# A nanobody against a DUF4387 protein, mutation by mutation

The starting design is a 117-residue nanobody modelled against a DUF4387 domain-containing protein from Alphaproteobacteria.

Target: MAARPLREIADIVRSKNAGPFRITFDILCKEKANYELIRSSGAITPQTVAKAYGLPVSEISSFFEIDMANAIKITIKRPRAQGSSGEGDMYGCQQHVPLMNIQIPIA

Starting binder: EVQLVESGGGLVQPGRSLTLSCAASGSFEDEYVYGWYRQAPGKQRELVAAISYGRTIYADSVKGRFTISRDNAKNSIYLQMNSLRPEDTALYYCARLNVLEPGEDYWGQGTQVTVSS

Folding the sequences together gives this model.
């Protein structure tokens, strides 16, 4: 396989609200080698994340690569979904799905 | 349709250098990752090196010896292979992956590298 989705390499991919109009994502790896692969591959960047969410890159509020914790922390402006039923919707479980599907090149 | 054409393979002695080239059609985009993969007889294909928007990764077995680079003006991807070893013998493929579209990958036909006395 030339690539695998982020969910298969990272140990945790999750989202949480960061105030009323922002979402923070955490990508957490137990093994440093997996973190280094994700960080160095260029698959997870402000640009690719913005494209995955249909946002201009300027709406990536922050992007932190936290080497000591094997983590990437990303904050974006909350995407507007046509027909959203509310803040506590089932899309909360799906808010990080575009991120989890980003393909990481591996052997 | 995207086309990837490899060149530069050949027979070389251990310790020598070789440069592989990959001519790619289309434009570069942030979501594209270009990579060199290799497959030796009886072994699984493995990633050798990949390059995207200013970032590179290398297999542990080639770090410090191989360098991937991209020339946007020529729409080409290169693999500089130094200090070649017999275990580097393989068919080398250029590939373009789309990190945002699973399964949207394109492959060249491969160029053979043989490292032998």

The binder's CDR1 glutamates pair with target K51, its CDR2 lies along target R39 to G42, and its CDR3 rests against target A43, T48, A52 and I102. Framework residues meet both ends of the target chain. Numbering is sequential along each chain and follows no antibody scheme. Nothing here is measured: structures and binding outcomes alike are computed.

## V99Q

Is V99Q bad news for predicted binding?

Result: Yes, predicted binding suffers badly. In CDR3, V99 nestles among target A43, T48, I102 and Q103, with a backbone hydrogen bond to Q103. With glutamine, the binder cannot be placed reliably. A longer, polar side chain probably fits this largely nonpolar site poorly.

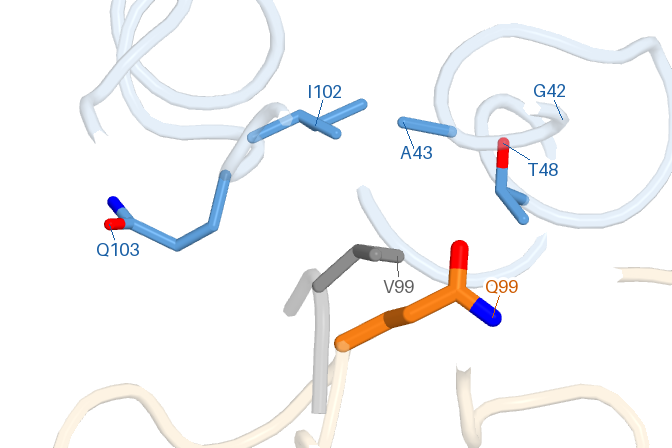
V99Q laid onto the earlier pose, with the old side chain gray, the new one orange, and target residues including A43, T48 and I102 blue. Only one of the repeated predictions is pictured each time, with dashes for its possible hydrogen bonds; the description keeps to bonds found in a majority of the models.

## I57H

Can you tell whether I57H improves the modelled affinity?

Result: Yes, modelled affinity improves. In CDR2, I57 touches target S40 and S41. Histidine lies against target L37 and S40 and hydrogen-bonds to S40, while binder R55 gains target T45. A polar ring plausibly suits this serine-lined edge. This candidate becomes the current lead.

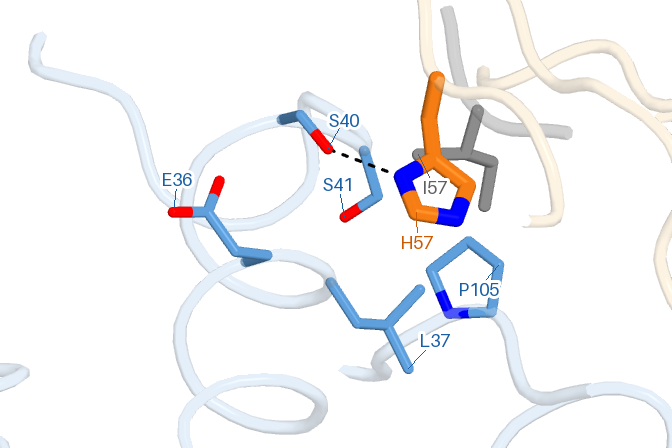
I57H beside target L37, S40 and S41.

## S52G/Y53N

Is predicted binding lower or higher after S52G/Y53N?

Result: Much higher, by prediction. In the current lead's CDR2, Y53 has no stable partner, whereas asparagine hydrogen-bonds to the backbone of target G42 and touches T45. Binder position 52 only grazes the target either way, and binder V33 shifts from target P105 to G42. The new bond may help, as may glycine's flexibility, but neither mutation is tested alone. Both carry forward.

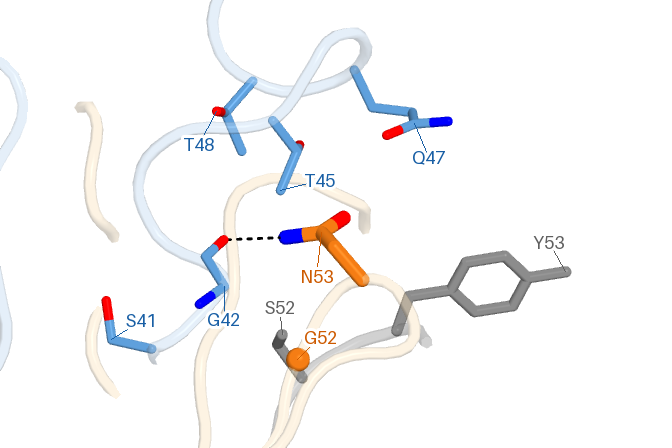
S52G/Y53N near target S41, G42 and T45.

## H57N/L97W

Following H57N/L97W, how does the binder compare with the current lead?

Result: It is predicted to bind far worse. Binder N57 still touches target S40 but gives up the hydrogen bond and the contacts with L37 and S41. In CDR3, tryptophan keeps leucine's target partners, A2 and P105, and adds A3. Its bulk may disturb the fit, although this candidate cannot separate the two mutations.

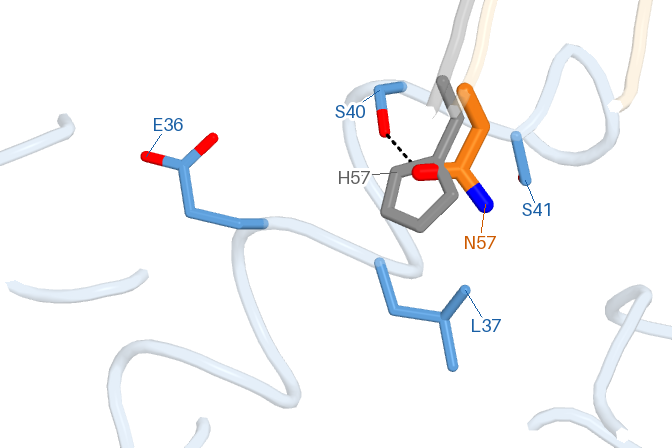
H57N beside target L37, S40 and S41.

## V33D

Is the V33D candidate predicted to be the better binder?

Result: No, it is predicted to be far worse. V33 in CDR1 sits against target G42, and aspartate leaves the complex without a dependable arrangement. Burying a charge with no partner is a likely cause.

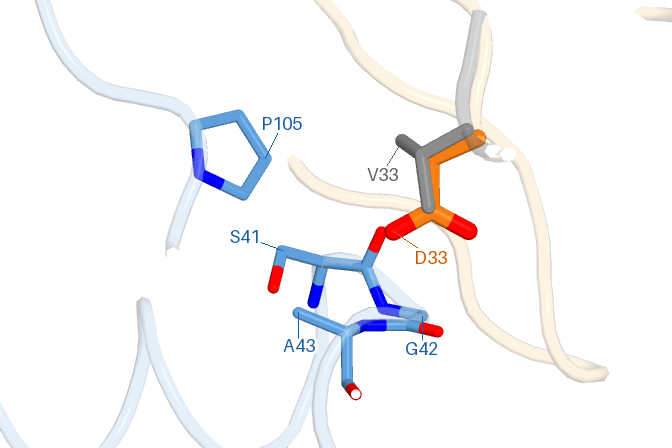
V33D laid onto the earlier pose, near target G42, A43 and P105.

## E31N/V99S

If the binder carried E31N/V99S, would its computed binding strengthen?

Result: No, computed binding would weaken sharply, with no convincing placement on the target. Asparagine removes the CDR1 charge that pairs with target K51, and serine puts a small polar group into V99's nonpolar site. Either could be costly; the second echoes V99Q.

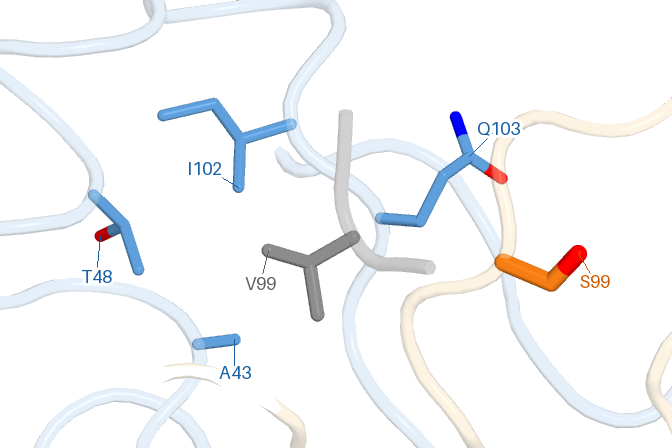
V99S laid onto the earlier pose, among target A43, T48, I102 and Q103.

## D105V

Does D105V spell trouble for predicted binding?

Result: No, predicted binding rises. D105 in CDR3 only brushes target A2, whereas valine settles against it, and binder L97 also reaches target A3. A nonpolar side chain seems a better neighbor for these alanines than a carboxylate. D105V joins the current lead.

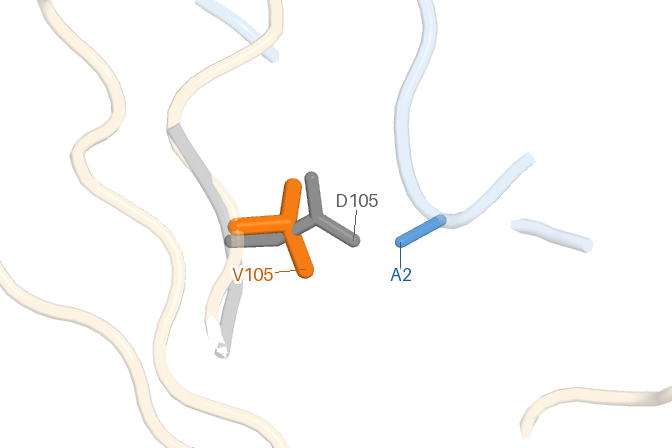
D105V beside target A2.

## H57N

Would you say H57N alone improves the modelled affinity?

Result: No, modelled affinity is about steady. Asparagine loses target L37 and S41 but this time keeps the hydrogen bond to S40, which may matter more than the ring. That points toward L97W as the liability in the earlier pair, though the current lead now differs by D105V. H57 stays.

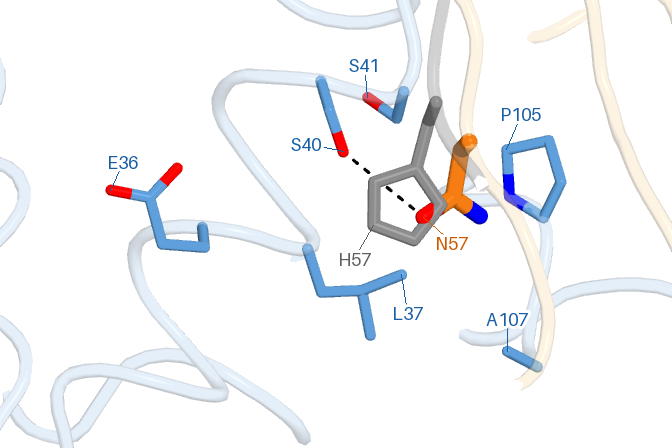
H57N with target L37, S40 and S41 nearby.

## E29G/V105Y

Is computed binding lower or higher after E29G/V105Y?

Result: Neither; computed binding is essentially the same. E29 in CDR1 by now hardly reaches target K51, so there seems little to lose. Binder Y105 keeps target A2 and adds M1, and framework Y37 and R45 pick up target A107. The extra contacts bring no evident net benefit, and the current lead stands.

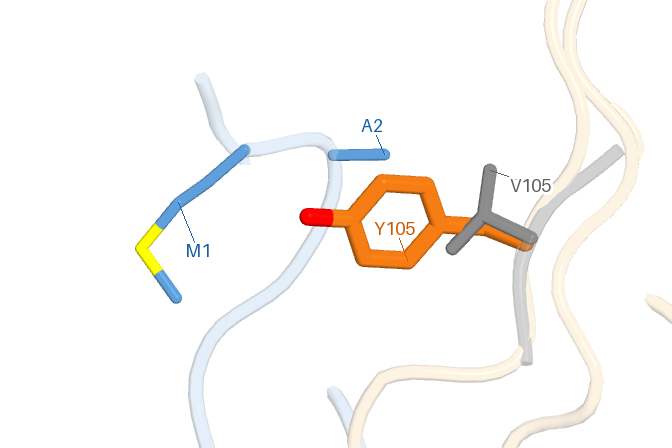
V105Y beside target M1 and A2.

## V33I/H57T

Following V33I/H57T, where does the binder stand against the current lead?

Result: It is predicted to bind comparably. Binder I33 stays nonpolar and extends from target G42 to A43 and P105. Binder T57 preserves the hydrogen bond to target S40, although neighboring binder T56 loses its backbone bond there. The mutations may each be mild or may offset each other; neither is kept.

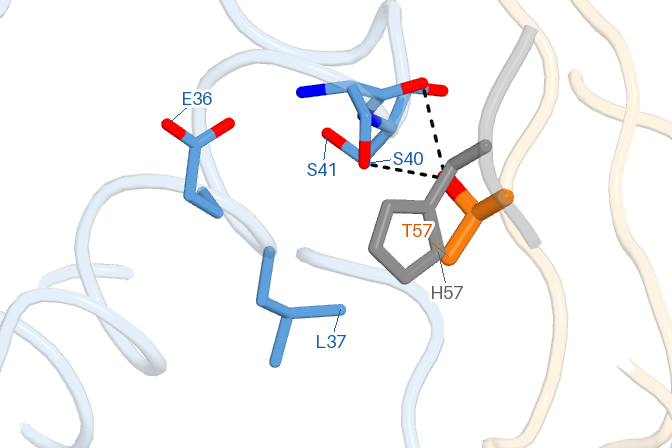
H57T beside target L37, S40 and S41.

## L97R

Is L97R predicted to make the better binder?

Result: No, it is predicted to be worse. Leucine spans target A2, A3 and P105, while arginine retains only A3. Binder Y37 also loses its hydrogen bond to the backbone of target A2. A long, charged side chain apparently unsettles this nonpolar patch.

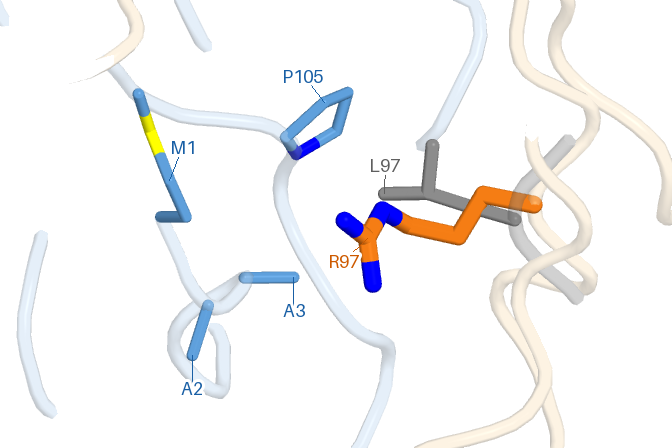
L97R near target A2, A3 and P105.

## N53D

If the binder carried N53D, would its modelled binding get stronger?

Result: No, modelled binding would stay about the same. Aspartate trades the hydrogen bond to target G42 for one to T45 and also touches Q47. One short polar side chain seems able to stand in for another here. N53 remains.

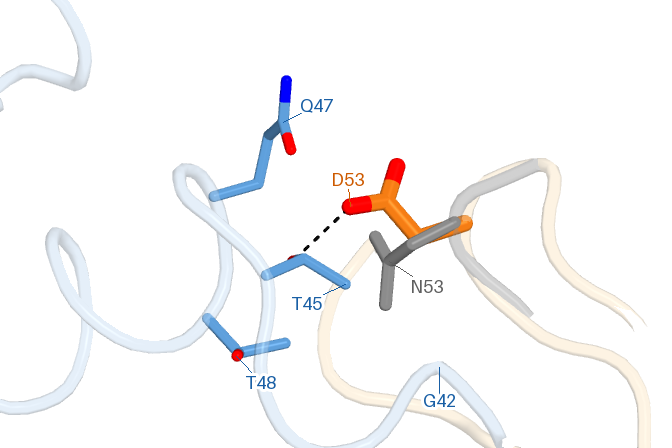
N53D near target G42, T45 and Q47.

## G52P

Is G52P bad news for computed binding?

Result: Yes, computed binding suffers. Proline presses on target S41 and G42, which glycine only skims, but binder N53 loses its hold on target G42 and T45. Binder R55 also comes close to the like charge of target R39. The rigid ring probably distorts CDR2.

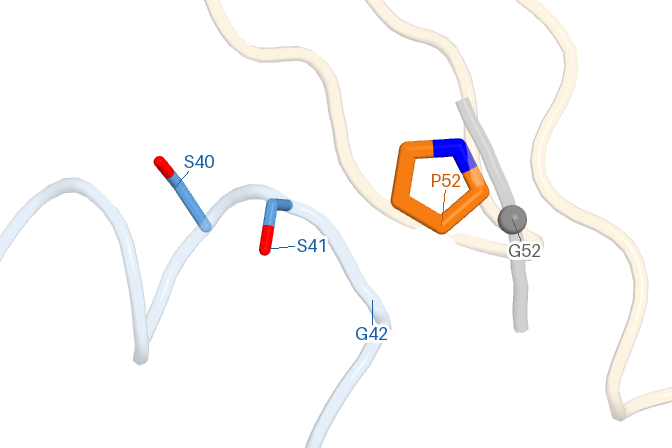
G52P beside target S40, S41 and G42.

## L100R

Can you judge whether L100R improves the predicted affinity?

Result: Predicted affinity drops steeply. L100 in CDR3 lies against target K51, A52 and I102, and the arginine candidate yields no trustworthy complex. It likely sacrifices hydrophobic packing while bringing a positive charge beside the lysine.

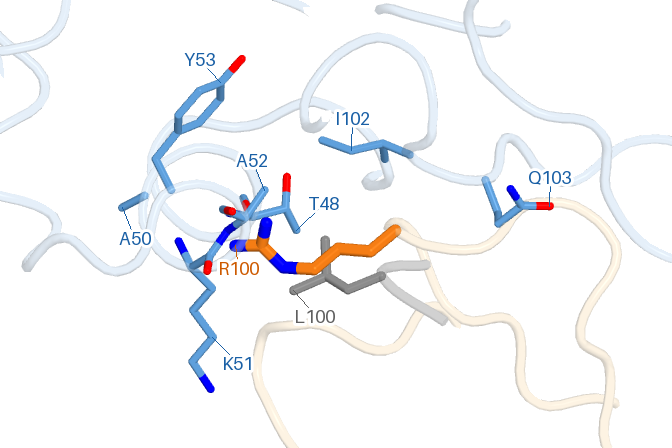
L100R laid onto the earlier pose, near target K51, A52 and I102.

## T56Q/P102R

Is modelled binding lower or higher after T56Q/P102R?

Result: Neither; it is essentially unchanged in the model. CDR2 position 56 bonds to target S40 through its backbone, which glutamine also supplies. In CDR3, arginine leans on target Q103 as proline does. These preserved contacts may explain the tolerance, and the current lead stays.

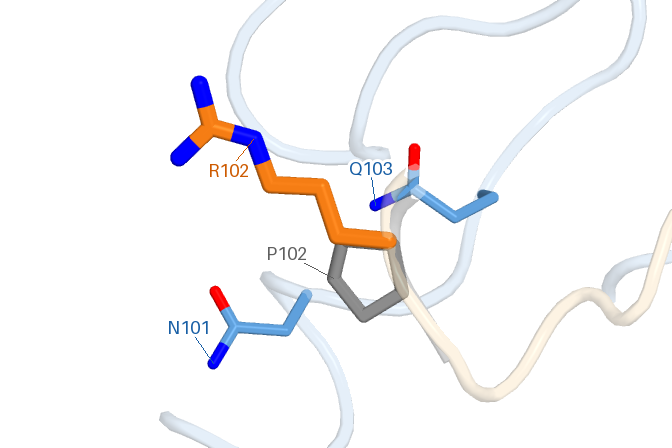
P102R beside target N101 and Q103.

## D30P

Following D30P, how does the candidate compare with the current lead?

Result: It is expected to bind comparably. Proline largely withdraws from target Q47 and K51, while binder E31 adds packing against that lysine. The contacts of CDR1's D30 appear dispensable, but the mutation is not carried forward.

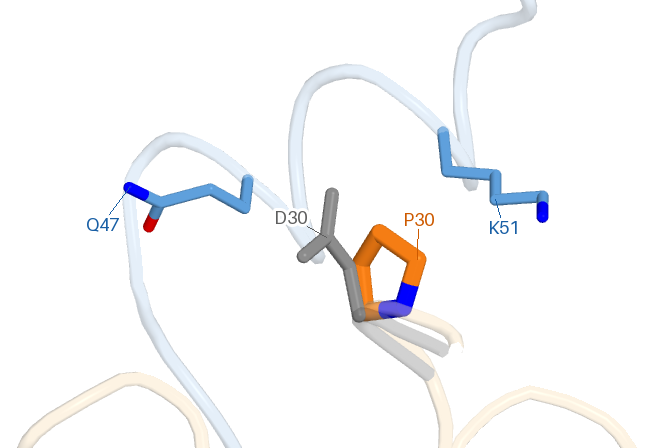
D30P near target Q47 and K51.

## P102T

Is the P102T candidate predicted to be the better binder?

Result: No, it is predicted to be comparable. Threonine keeps the contact with target Q103 and adds a hydrogen bond to it, perhaps merely replacing one to water. P102 stays.

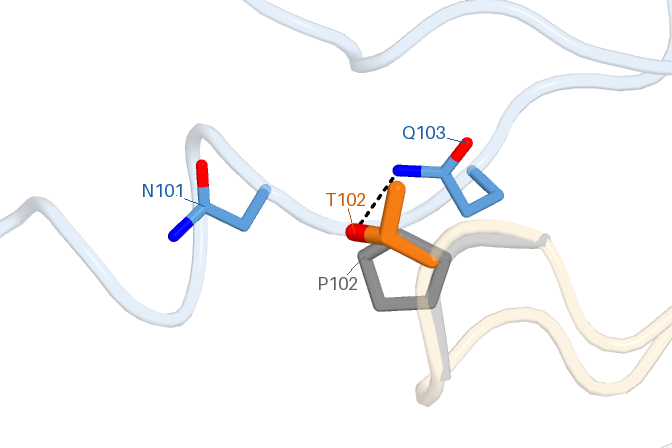
P102T beside target N101 and Q103.

## The final design

The best design overall carries S52G/Y53N/I57H/D105V. It is predicted to bind far better than the start, with a confidently modelled interface.

Final binder: EVQLVESGGGLVQPGRSLTLSCAASGSFEDEYVYGWYRQAPGKQRELVAAIGNGRTHYADSVKGRFTISRDNAKNSIYLQMNSLRPEDTALYYCARLNVLEPGEVYWGQGTQVTVSS

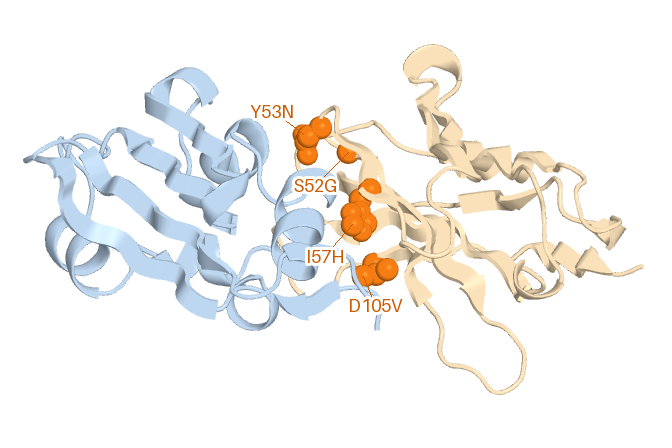
The final complex, target pale blue and binder pale orange, with the side chains changed by S52G/Y53N/I57H/D105V as orange spheres.

## What does this target want from a binder?

The predictions favor a nonpolar CDR3 face: binder V99 and L100 around target I102, L97 against target A2, A3 and P105, and an uncharged residue such as valine at binder position 105. In CDR1, they favor an aliphatic residue at 33. The best design also retains binder E31 opposite target K51 and framework Y37 against target A2, though neither is tested alone.

Along target S40 to T45, the predictions favor hydrogen bonding from CDR2: glycine at 52 together with asparagine or aspartate at 53, and histidine or asparagine at 57.

They disfavor aspartate at binder position 33, proline at 52, arginine at 97 or 100, polar residues at 99, and probably tryptophan at 97. Binder positions 29, 30, 56 and 102 tolerate the mutations tried, with no predicted gain.